# Nanobody design against a methyltransferase domain-containing protein

Target, a methyltransferase domain-containing protein: MNNYTDFASVYDILMEDIPYDDWADYIEKILRRHGIEKGLVLELGCGTGAMTRKMAQKGYDMIGIDISEDMLSVARQKSEGRDDGILYLCQDMREFELYGTVAAIFCVCATINYLLTTDELSKVFNLVSNYLDPGGLFIFDMDTRYLYEQVLADNTSYIEHEKGCFIWENGYYPDEMINEVNLTLFLKQENSLYRKHQETHTRRTYEPETIFKLLDDANLDVIGVYHELTDQKPRPDSERIYIVAKERYHENKLYI

Starting nanobody, numbered sequentially along the chain: QVQLQESGGGLVQPGGSLRLSCAASGTTVGDNGMGWYRQAPGKERELVASIPVGGDAIYAESVEGRFTISRDNVKNTLYLQMNSLKPEDTAMYYCRDMTTNSWGQGTQVTVSS

Modelled complex:
């Protein structure tokens, strides 16, 4: 009688305006520019697999990692009957394990901003470096300080949808460069009732120079820095940037 | 296909300057991420300076303020201006096309009194 809205369905509603086709085309363009036209590719923070499936449709052998089994259950369900060959693993990106190396790793939709300390960034970057093929690519985006400070700017947003209404309350903490989002969902039920659901998302941004230092410490060479979805340099008003790093081969490194 | 030829190394006294050049063929210096790396005897190769595609120059902390990476797209050449050289800068210096993962043969820089 009363059906709960699947959390992953709510996630898809929140993300329905995301141009995943454009994102997938952009990632493919970068990969092909560096000679990666096929092979194993890992997505960190794959969620319900929207990007993972689009990259698989382009011919990559995809692995998707996410810490949320609920999200991965939806990802696996959406892959059923498609024979897309995607491997979904429920693991923490700060301590993930693979059985071998991959040609590329990407981490998009500002998933990096969920890493709240430079130590966590270093753990992830070291793992990325460990699991990349020689000369393999790491591609990620990052929400900027401009986005948190000047665009979100402690605002509250409201969206009315046929399945409910959603409220975003942003709070920016400039000393830590942390943006906290309080998300309140009123999910429409049968009988004219609504189910209240609340989440808090804490994200941190970093100065690009901090990111570059940590990448270098992990033997990942920054080869491109872009205003999102372009080939152009970041601007002072860029809300999201892409960073492309290449694994630094050295003679004594073990590739498993 | 891609060929990178370094030049401009040599022997120099502490506090001196050198300008390294990397002439490229089979690739376009202006379109690709380009970098200078160095390797001292018994050490791993390390980044000195790079110009990523779409980004500003990135410098190792040890050379920031002393070295300047630049390029001349007409001559298809990457440069490294090295000022205030120190004995610690003694190494073989390599040019790299980071996009194609191609390396030059290297040019020796020796800083000694």
């Amino acid at each position: 009688m009363n059906n709960y809205t699947d959390f992953a369905s709510v996630y898809d509603i929140l993300m329905e305006d995301i141009p995943y086709d454009d994102w997938a085309d952009y990632i493919e363009k970068i990969l092909r520019r560096h000679g990666i036209e096929k092979g194993l590719v890992l997505e960190l923070g794959c969620g319900t697999g929207a990007m993972t499936r689009k990259m698989a449709q382009k011919g990559y052998d995809m692995i998707g990692i996410d810490i949320s089994e609920d999200m991965l259950s939806v990802a696996r369900q959406k892959s059923e009957g498609r024979d897309d060959g995607i491997l979904y693993l429920c693991q923490d990106m700060r301590e993930f394990e693979l059985y071998g190396t991959v040609a590329a790793i990407f981490c998009v939709c500002a998933t990096i901003n969920y890493l709240l300390t430079t130590d966590e960034l270093s753990k992830v970057f070291n793992l990325v470096s460990n699991y990349l093929d020689p000369g393999g690519l790491f591609i990620f985006d990052m929400d900027t300080r401009y986005l948190y400070e000047q665009v979100l700017a402690d605002n509250t947003s409201y969206i009315e949808h046929e399945k409910g209404c959603f409220i975003w309350e942003n709070g920016y903490y400039p000393d830590e460069m942390i943006n906290e989002v309080n998300l309140t969902l009123f999910l429409k039920q049968e009988n004219s009732l609504y189910r209240k659901h609340q989440e808090t998302h804490t994200r941190r941004t970093y100065e690009p120079e901090t990111i570059f230092k940590l990448l270098d410490d992990a033997n990942l060479d920054v080869i491109g820095v872009y205003h999102e979805l372009t080939d152009q340099k970041p601007r002072p008003d860029s809300e999201r940037i892409y960073i492309v790093a290449k694994e630094r081969y050295h003679e004594n490194k073990l590739y498993i | 296909q891609v060929q990178l030829q370094e030049s401009g190394g040599g022997l120099v006294q502490p506090g001196g300057s050198l300008r390294l050049s990397c002439a490229a063929s089979g690739t376009t210096v202006g379109d690709n991420g380009m970098g200078w790396y160095r390797q001292a005897p018994g050490k791993e190769r390390e980044l000195v300076a790079s110009i990523p595609v779409g980004g500003d120059a990135i410098y190792a902390e040890s050379v920031e303020g002393r070295f300047t990476i630049s390029r001349d797209n007409v001559k298809n050449t990457l440069y490294l201006q090295m000022n205030s050289l120190k004995p610690e800068d003694t190494a073989m210096y390599y040019c790299r096309d980071m996009t194609t993962n191609s390396w030059g043969q290297g040019t020796q820089v020796t800083v000694s009194s």

Every structure and effect on binding described here comes from computation, not experiment.

## Step 1: Pro52Lys

What happens when a proline in the binder's CDR2 loop becomes lysine?

Result: The variant is predicted to bind far more weakly, so the starting design remains the running best. Pro52 lies against the target's strand at Val222, Ile223 and Gly224. With lysine, no reliable pose emerges, suggesting that a long, charged side chain fits poorly there.

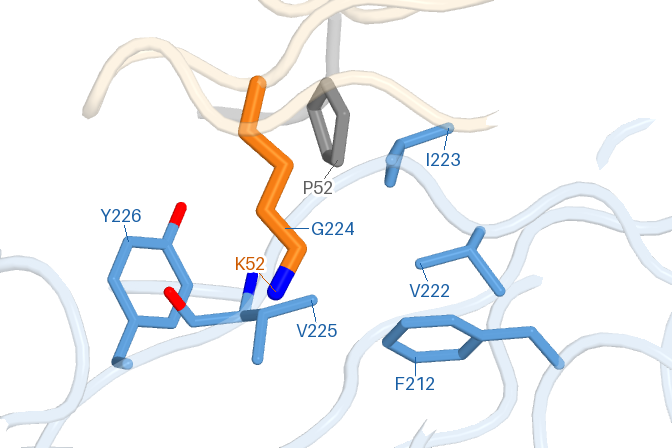
Pro52Lys overlaid on the earlier pose near target Val222 to Tyr226, with the old side chain gray, the new orange and target residues blue. Each close-up shows one of several predicted models, with close polar atoms joined by dashes; the text counts only contacts that most of the models share.

## Step 2: Val53Thr

Does swapping a methyl for a hydroxyl in CDR2 matter?

Result: Predicted binding is tighter, and Val53Thr enters the running best. Like valine, threonine forms backbone hydrogen bonds with target Ile223 and Val225 and rests against Tyr226. Elsewhere, binder Thr99 and Asn101 lose their packing on target His34 and Lys246. These contacts do not explain the gain.

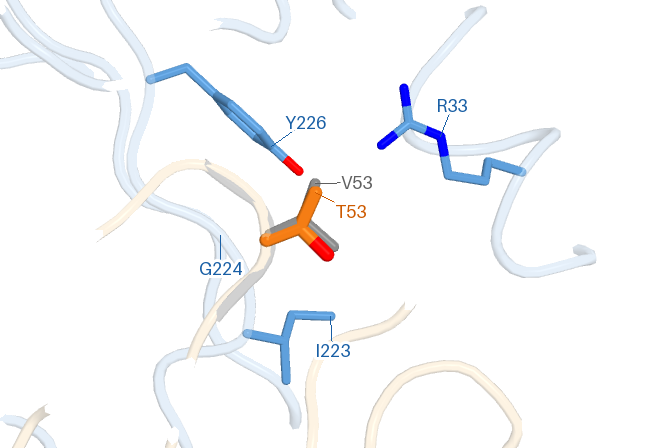
Val53Thr with target Ile223, Gly224 and Tyr226.

## Step 3: Asp56Arg

What does reversing a charge in CDR2 do?

Result: The design is predicted to bind much more weakly, and Asp56 stays. Aspartate forms a salt bridge with target Lys233, whereas the arginine variant has no dependable pose. Replacing attraction with repulsion is a likely cause.

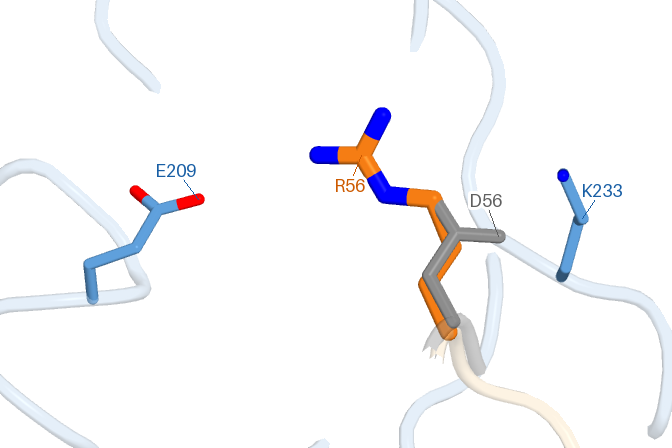
Asp56Arg overlaid on the earlier pose, with target Glu209 and Lys233.

## Step 4: Met98Ile

How does a branched side chain compare with methionine in CDR3?

Result: It is predicted to bind more weakly, so Met98 is kept. Both residues touch target Ile223 and hydrogen-bond through their backbone to Lys246, and isoleucine also leans on Lys246. Binder Thr53 gains hydrogen bonds to Ile223 and Tyr226, while binder Arg96 nears the like-charged Arg248. The contacts offer no clear cause, though methionine's flexibility may help it fit.

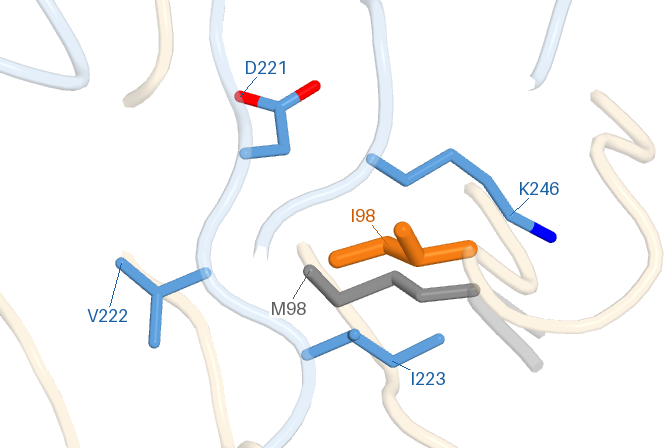
Met98Ile with target Asp221, Ile223 and Lys246.

## Step 5: Thr99Glu

What about adding a negative charge to CDR3?

Result: Predicted binding is about the same, and the change is not adopted. Glutamate keeps threonine's backbone hydrogen bond to target Lys246, lies against Arg33 and His34, and forms a salt bridge with Arg33. The backbone of binder Asp31 also bonds to Arg33. Burying charges costs hydration, which may offset these additions.

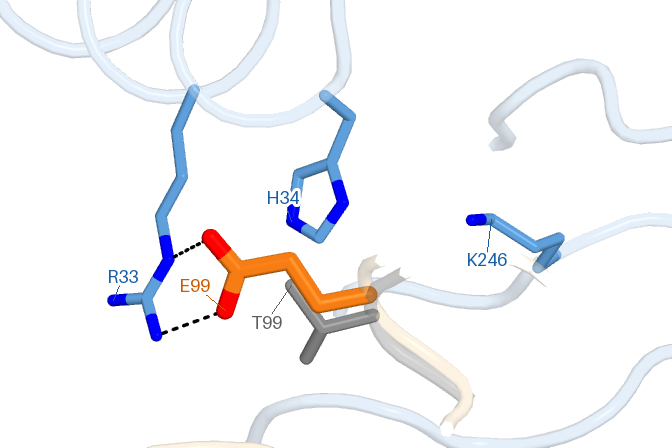
Thr99Glu with target Arg33, His34 and Lys246.

## Step 6: Gly33Glu

How does glutamate fare in place of a CDR1 glycine?

Result: The variant is predicted to bind far more weakly and is set aside. Binder Gly33 only grazes target Ile223, yet with glutamate the complex cannot be placed with confidence. There may be little room for a side chain.

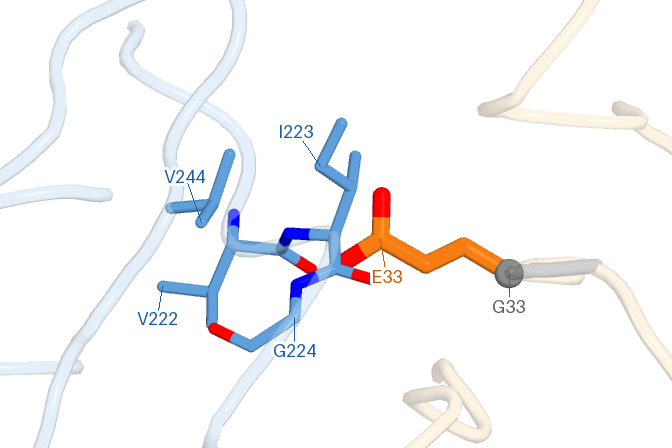
Gly33Glu overlaid on the earlier pose, with target Val222, Ile223, Gly224 and Val244.

## Step 7: Asn101Ser

Does a smaller polar residue in CDR3 make a difference?

Result: Predicted binding hardly moves, so Asn101 remains. Asparagine just brushes target Lys246, while serine hydrogen-bonds to it, and binder Thr99 regains its contact with His34. The new bond may merely replace one with water.

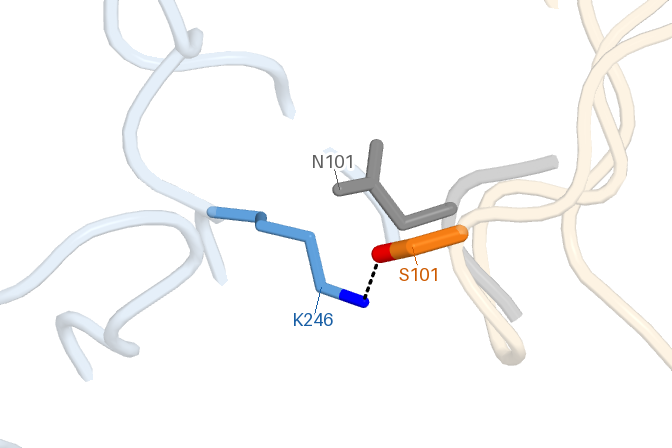
Asn101Ser with target Lys246.

## Step 8: Gly33Asn

What if binder position 33 takes a neutral amide?

Result: This variant is predicted to bind much more weakly, and glycine stays. Glycine's light touch on target Ile223 again gives way to an uncertain pose. Since asparagine is uncharged, crowding or a need for glycine's backbone freedom explains both substitutions better than charge does.

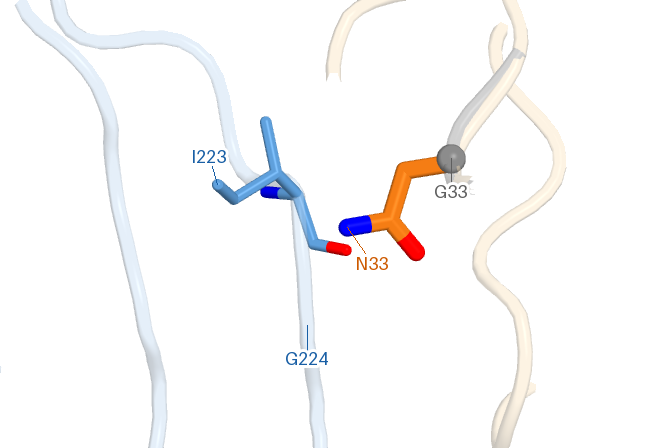
Gly33Asn overlaid on the earlier pose, with target Ile223 and Gly224.

## Step 9: Gly54Pro

What follows when a flexible CDR2 residue becomes rigid?

Result: The design is predicted to bind far more tightly, and Gly54Pro joins Val53Thr in the running best. Glycine makes a backbone hydrogen bond with target Lys233. Proline bonds instead to the backbone of Val225 and nestles against Tyr226, Gln232 and Lys233.

Binder Thr53 gives up its Val225 bond and Tyr226 packing, binder Tyr37 stops packing on Asp221, and binder Arg96 approaches Arg248. The ring plausibly outweighs these costs by filling space while holding the loop in shape.

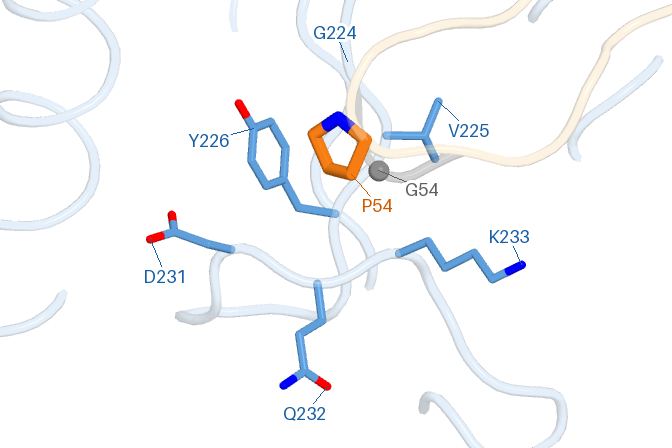
Gly54Pro with target Val225, Tyr226, Gln232 and Lys233.

## Step 10: Asp56Arg

How does the charge reversal play out with Pro54 present?

Result: Predicted binding is again far weaker, and Asp56 is retained. The salt bridge to target Lys233 disappears, and arginine finds no lasting partner. Binder Tyr37 settles back onto Asp221 and binder Arg96 leaves Arg248, but neither appears to compensate.

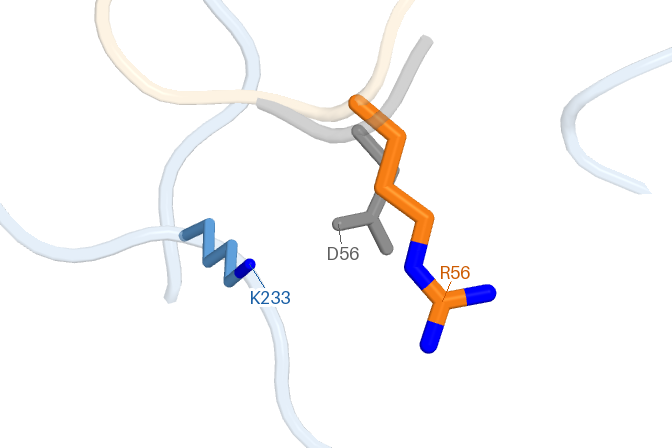
Asp56Arg with target Lys233.

## Step 11: Gly55Gln

What does a polar side chain do at CDR2 position 55?

Result: The nanobody is predicted to bind much more weakly, so Gly55 stays. Glycine skims target Val225 and Lys233, whereas glutamine presses on Val225. Binder Pro52 loses its packing on Val225, and Pro54 its backbone bond there. Binder Thr53 picks up bonds to Val225 and Tyr226, but the loop seems to have shifted from its preferred seat.

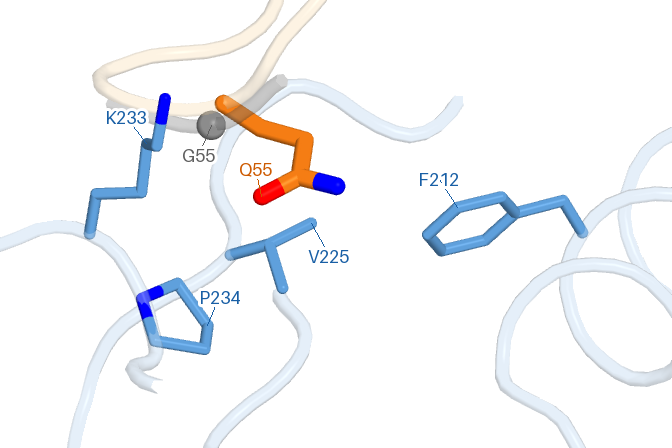
Gly55Gln with target Phe212, Val225, Lys233 and Pro234.

## Step 12: Gly55Leu

And what does a hydrophobic side chain do there?

Result: It too is predicted to bind far more weakly and is dropped. Leucine reaches target Phe212 and Val225, a sensible chemical match. Yet binder Pro52 loses Gly224 and Val225, and the Val225 backbone bond again passes from Pro54 to Thr53. Similar shifts with glutamine and leucine point to bulk or backbone shape rather than polarity.

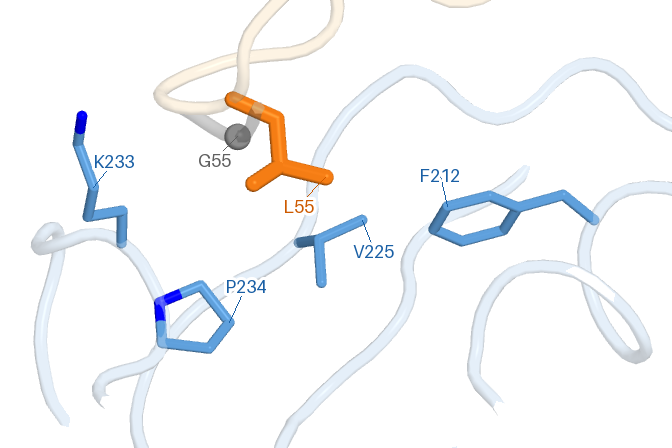
Gly55Leu with target Phe212, Val225, Lys233 and Pro234.

## Step 13: Pro54Met

How does a flexible hydrophobic residue compare with proline at binder position 54?

Result: Predicted binding is much weaker, and Pro54 is kept. Proline sits among target Tyr226, Gln232 and Lys233, but methionine yields no trustworthy pose. Being hydrophobic is apparently not enough.

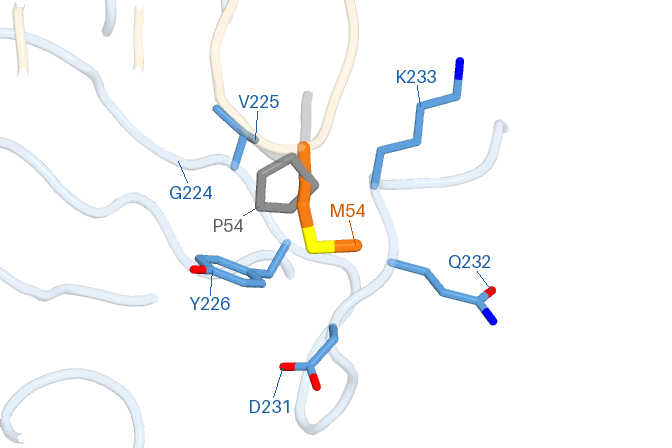
Pro54Met overlaid on the earlier pose, with target Val225, Tyr226, Gln232 and Lys233.

## Step 14: Ile58Phe

What happens when a CDR2 isoleucine becomes aromatic?

Result: The variant is predicted to bind far more weakly, so Ile58 remains. Isoleucine spans target Phe212 in a helix and Val222 in a strand. Phenylalanine keeps Phe212 but trades Val222 for Asp216, and binder Pro52 loses Gly224 and Val225. Although binder Arg96 gains a hydrogen bond to the backbone of Glu247, the larger ring probably pries CDR2 from the strand.

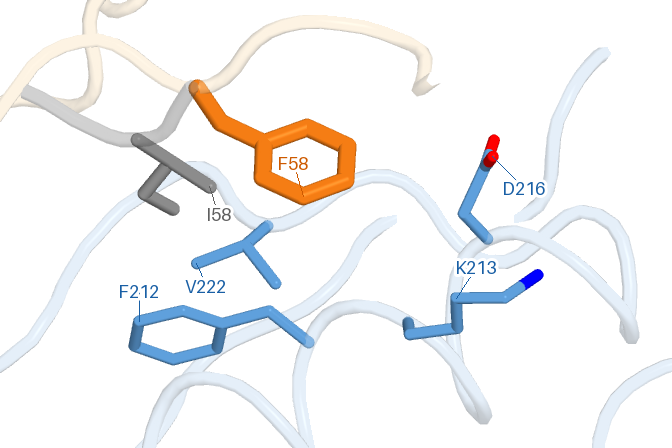
Ile58Phe with target Phe212, Lys213, Asp216 and Val222.

## Step 15: Pro54Gln

What if binder position 54 carries a neutral, polar side chain?

Result: Much weaker binding is predicted, and the running best stands. Glutamine could in principle hydrogen-bond near target Gln232, but proline's well-defined contacts give way to an unresolved pose. Like methionine, it may be too long and flexible.

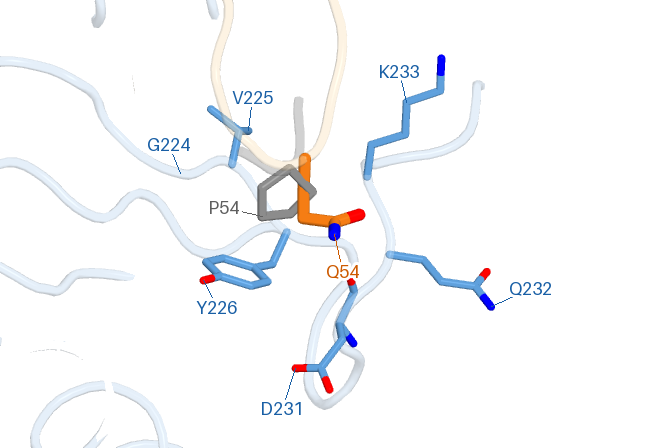
Pro54Gln overlaid on the earlier pose, with target Val225, Tyr226, Gln232 and Lys233.

## Step 16: Asp56Ser

What is the effect of simply removing the charge at binder position 56?

Result: The design is predicted to bind more weakly, and aspartate stays. Serine makes only glancing contact with target Lys233, with no salt bridge. The loss is milder than with arginine, consistent with removed attraction costing less than a bulky, like-charged replacement.

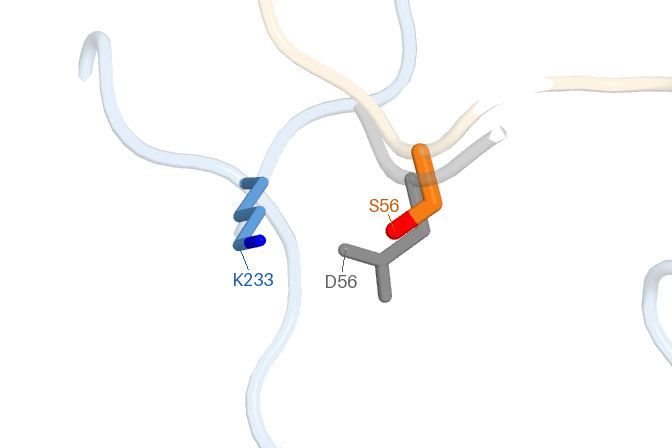
Asp56Ser with target Lys233.

## Step 17: Pro54Asp

How does a short acidic residue fare at binder position 54?

Result: It is predicted to bind far more weakly, so Pro54 remains. Proline lies against target Lys233, a possible partner for aspartate, yet no convincing pose emerges. Glycine allows a defined pose while methionine, glutamine and aspartate do not, suggesting a tight site that proline fills especially well.

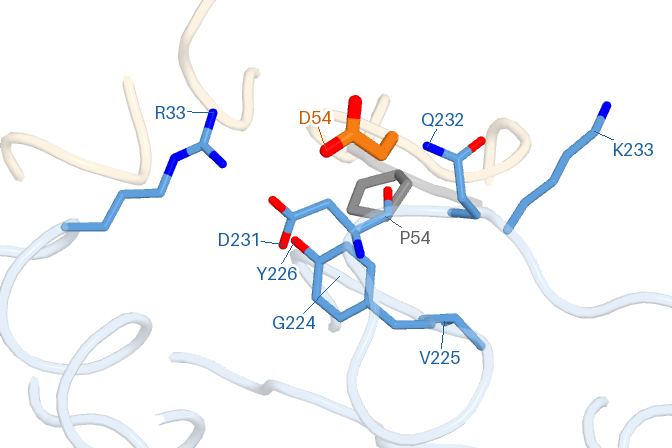
Pro54Asp overlaid on the earlier pose, with target Tyr226, Asp231, Gln232 and Lys233.

## The final design

The best design overall is Val53Thr + Gly54Pro, which is predicted to bind far more tightly than the start and has a confidently modelled interface.

Final sequence: QVQLQESGGGLVQPGGSLRLSCAASGTTVGDNGMGWYRQAPGKERELVASIPTPGDAIYAESVEGRFTISRDNVKNTLYLQMNSLKPEDTAMYYCRDMTTNSWGQGTQVTVSS

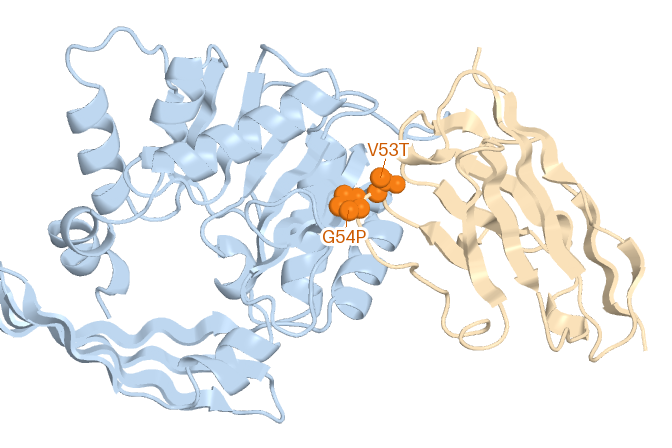
The final complex, with the target pale blue, the binder pale orange and the side chains of Val53Thr + Gly54Pro as orange spheres.

## What this target wants from a binder

The predictions favor a compact CDR2 laid along the target's strand from Val222 to Tyr226. Binder Pro52 covers that strand, Thr53 and Pro54 pair with its backbone, and the Pro54 ring tucks against Tyr226, Gln232 and Lys233. Position 56 is best acidic, facing Lys233, and position 58 suits a branched aliphatic residue spanning Phe212 and Val222. In support, binder Arg96 forms a salt bridge with Asp221, Met98 lies on Asp221 and Ile223, and framework Leu47 rests on Asp216.

The predictions also favor keeping glycine at binder positions 33 and 55, and avoiding lysine at 52, methionine, glutamine or aspartate at 54, a positive charge at 56, phenylalanine at 58 and isoleucine at 98. New polar contacts from positions 99 and 101 bring no clear benefit, so preserving the fit of CDR2 appears to matter more than adding contacts.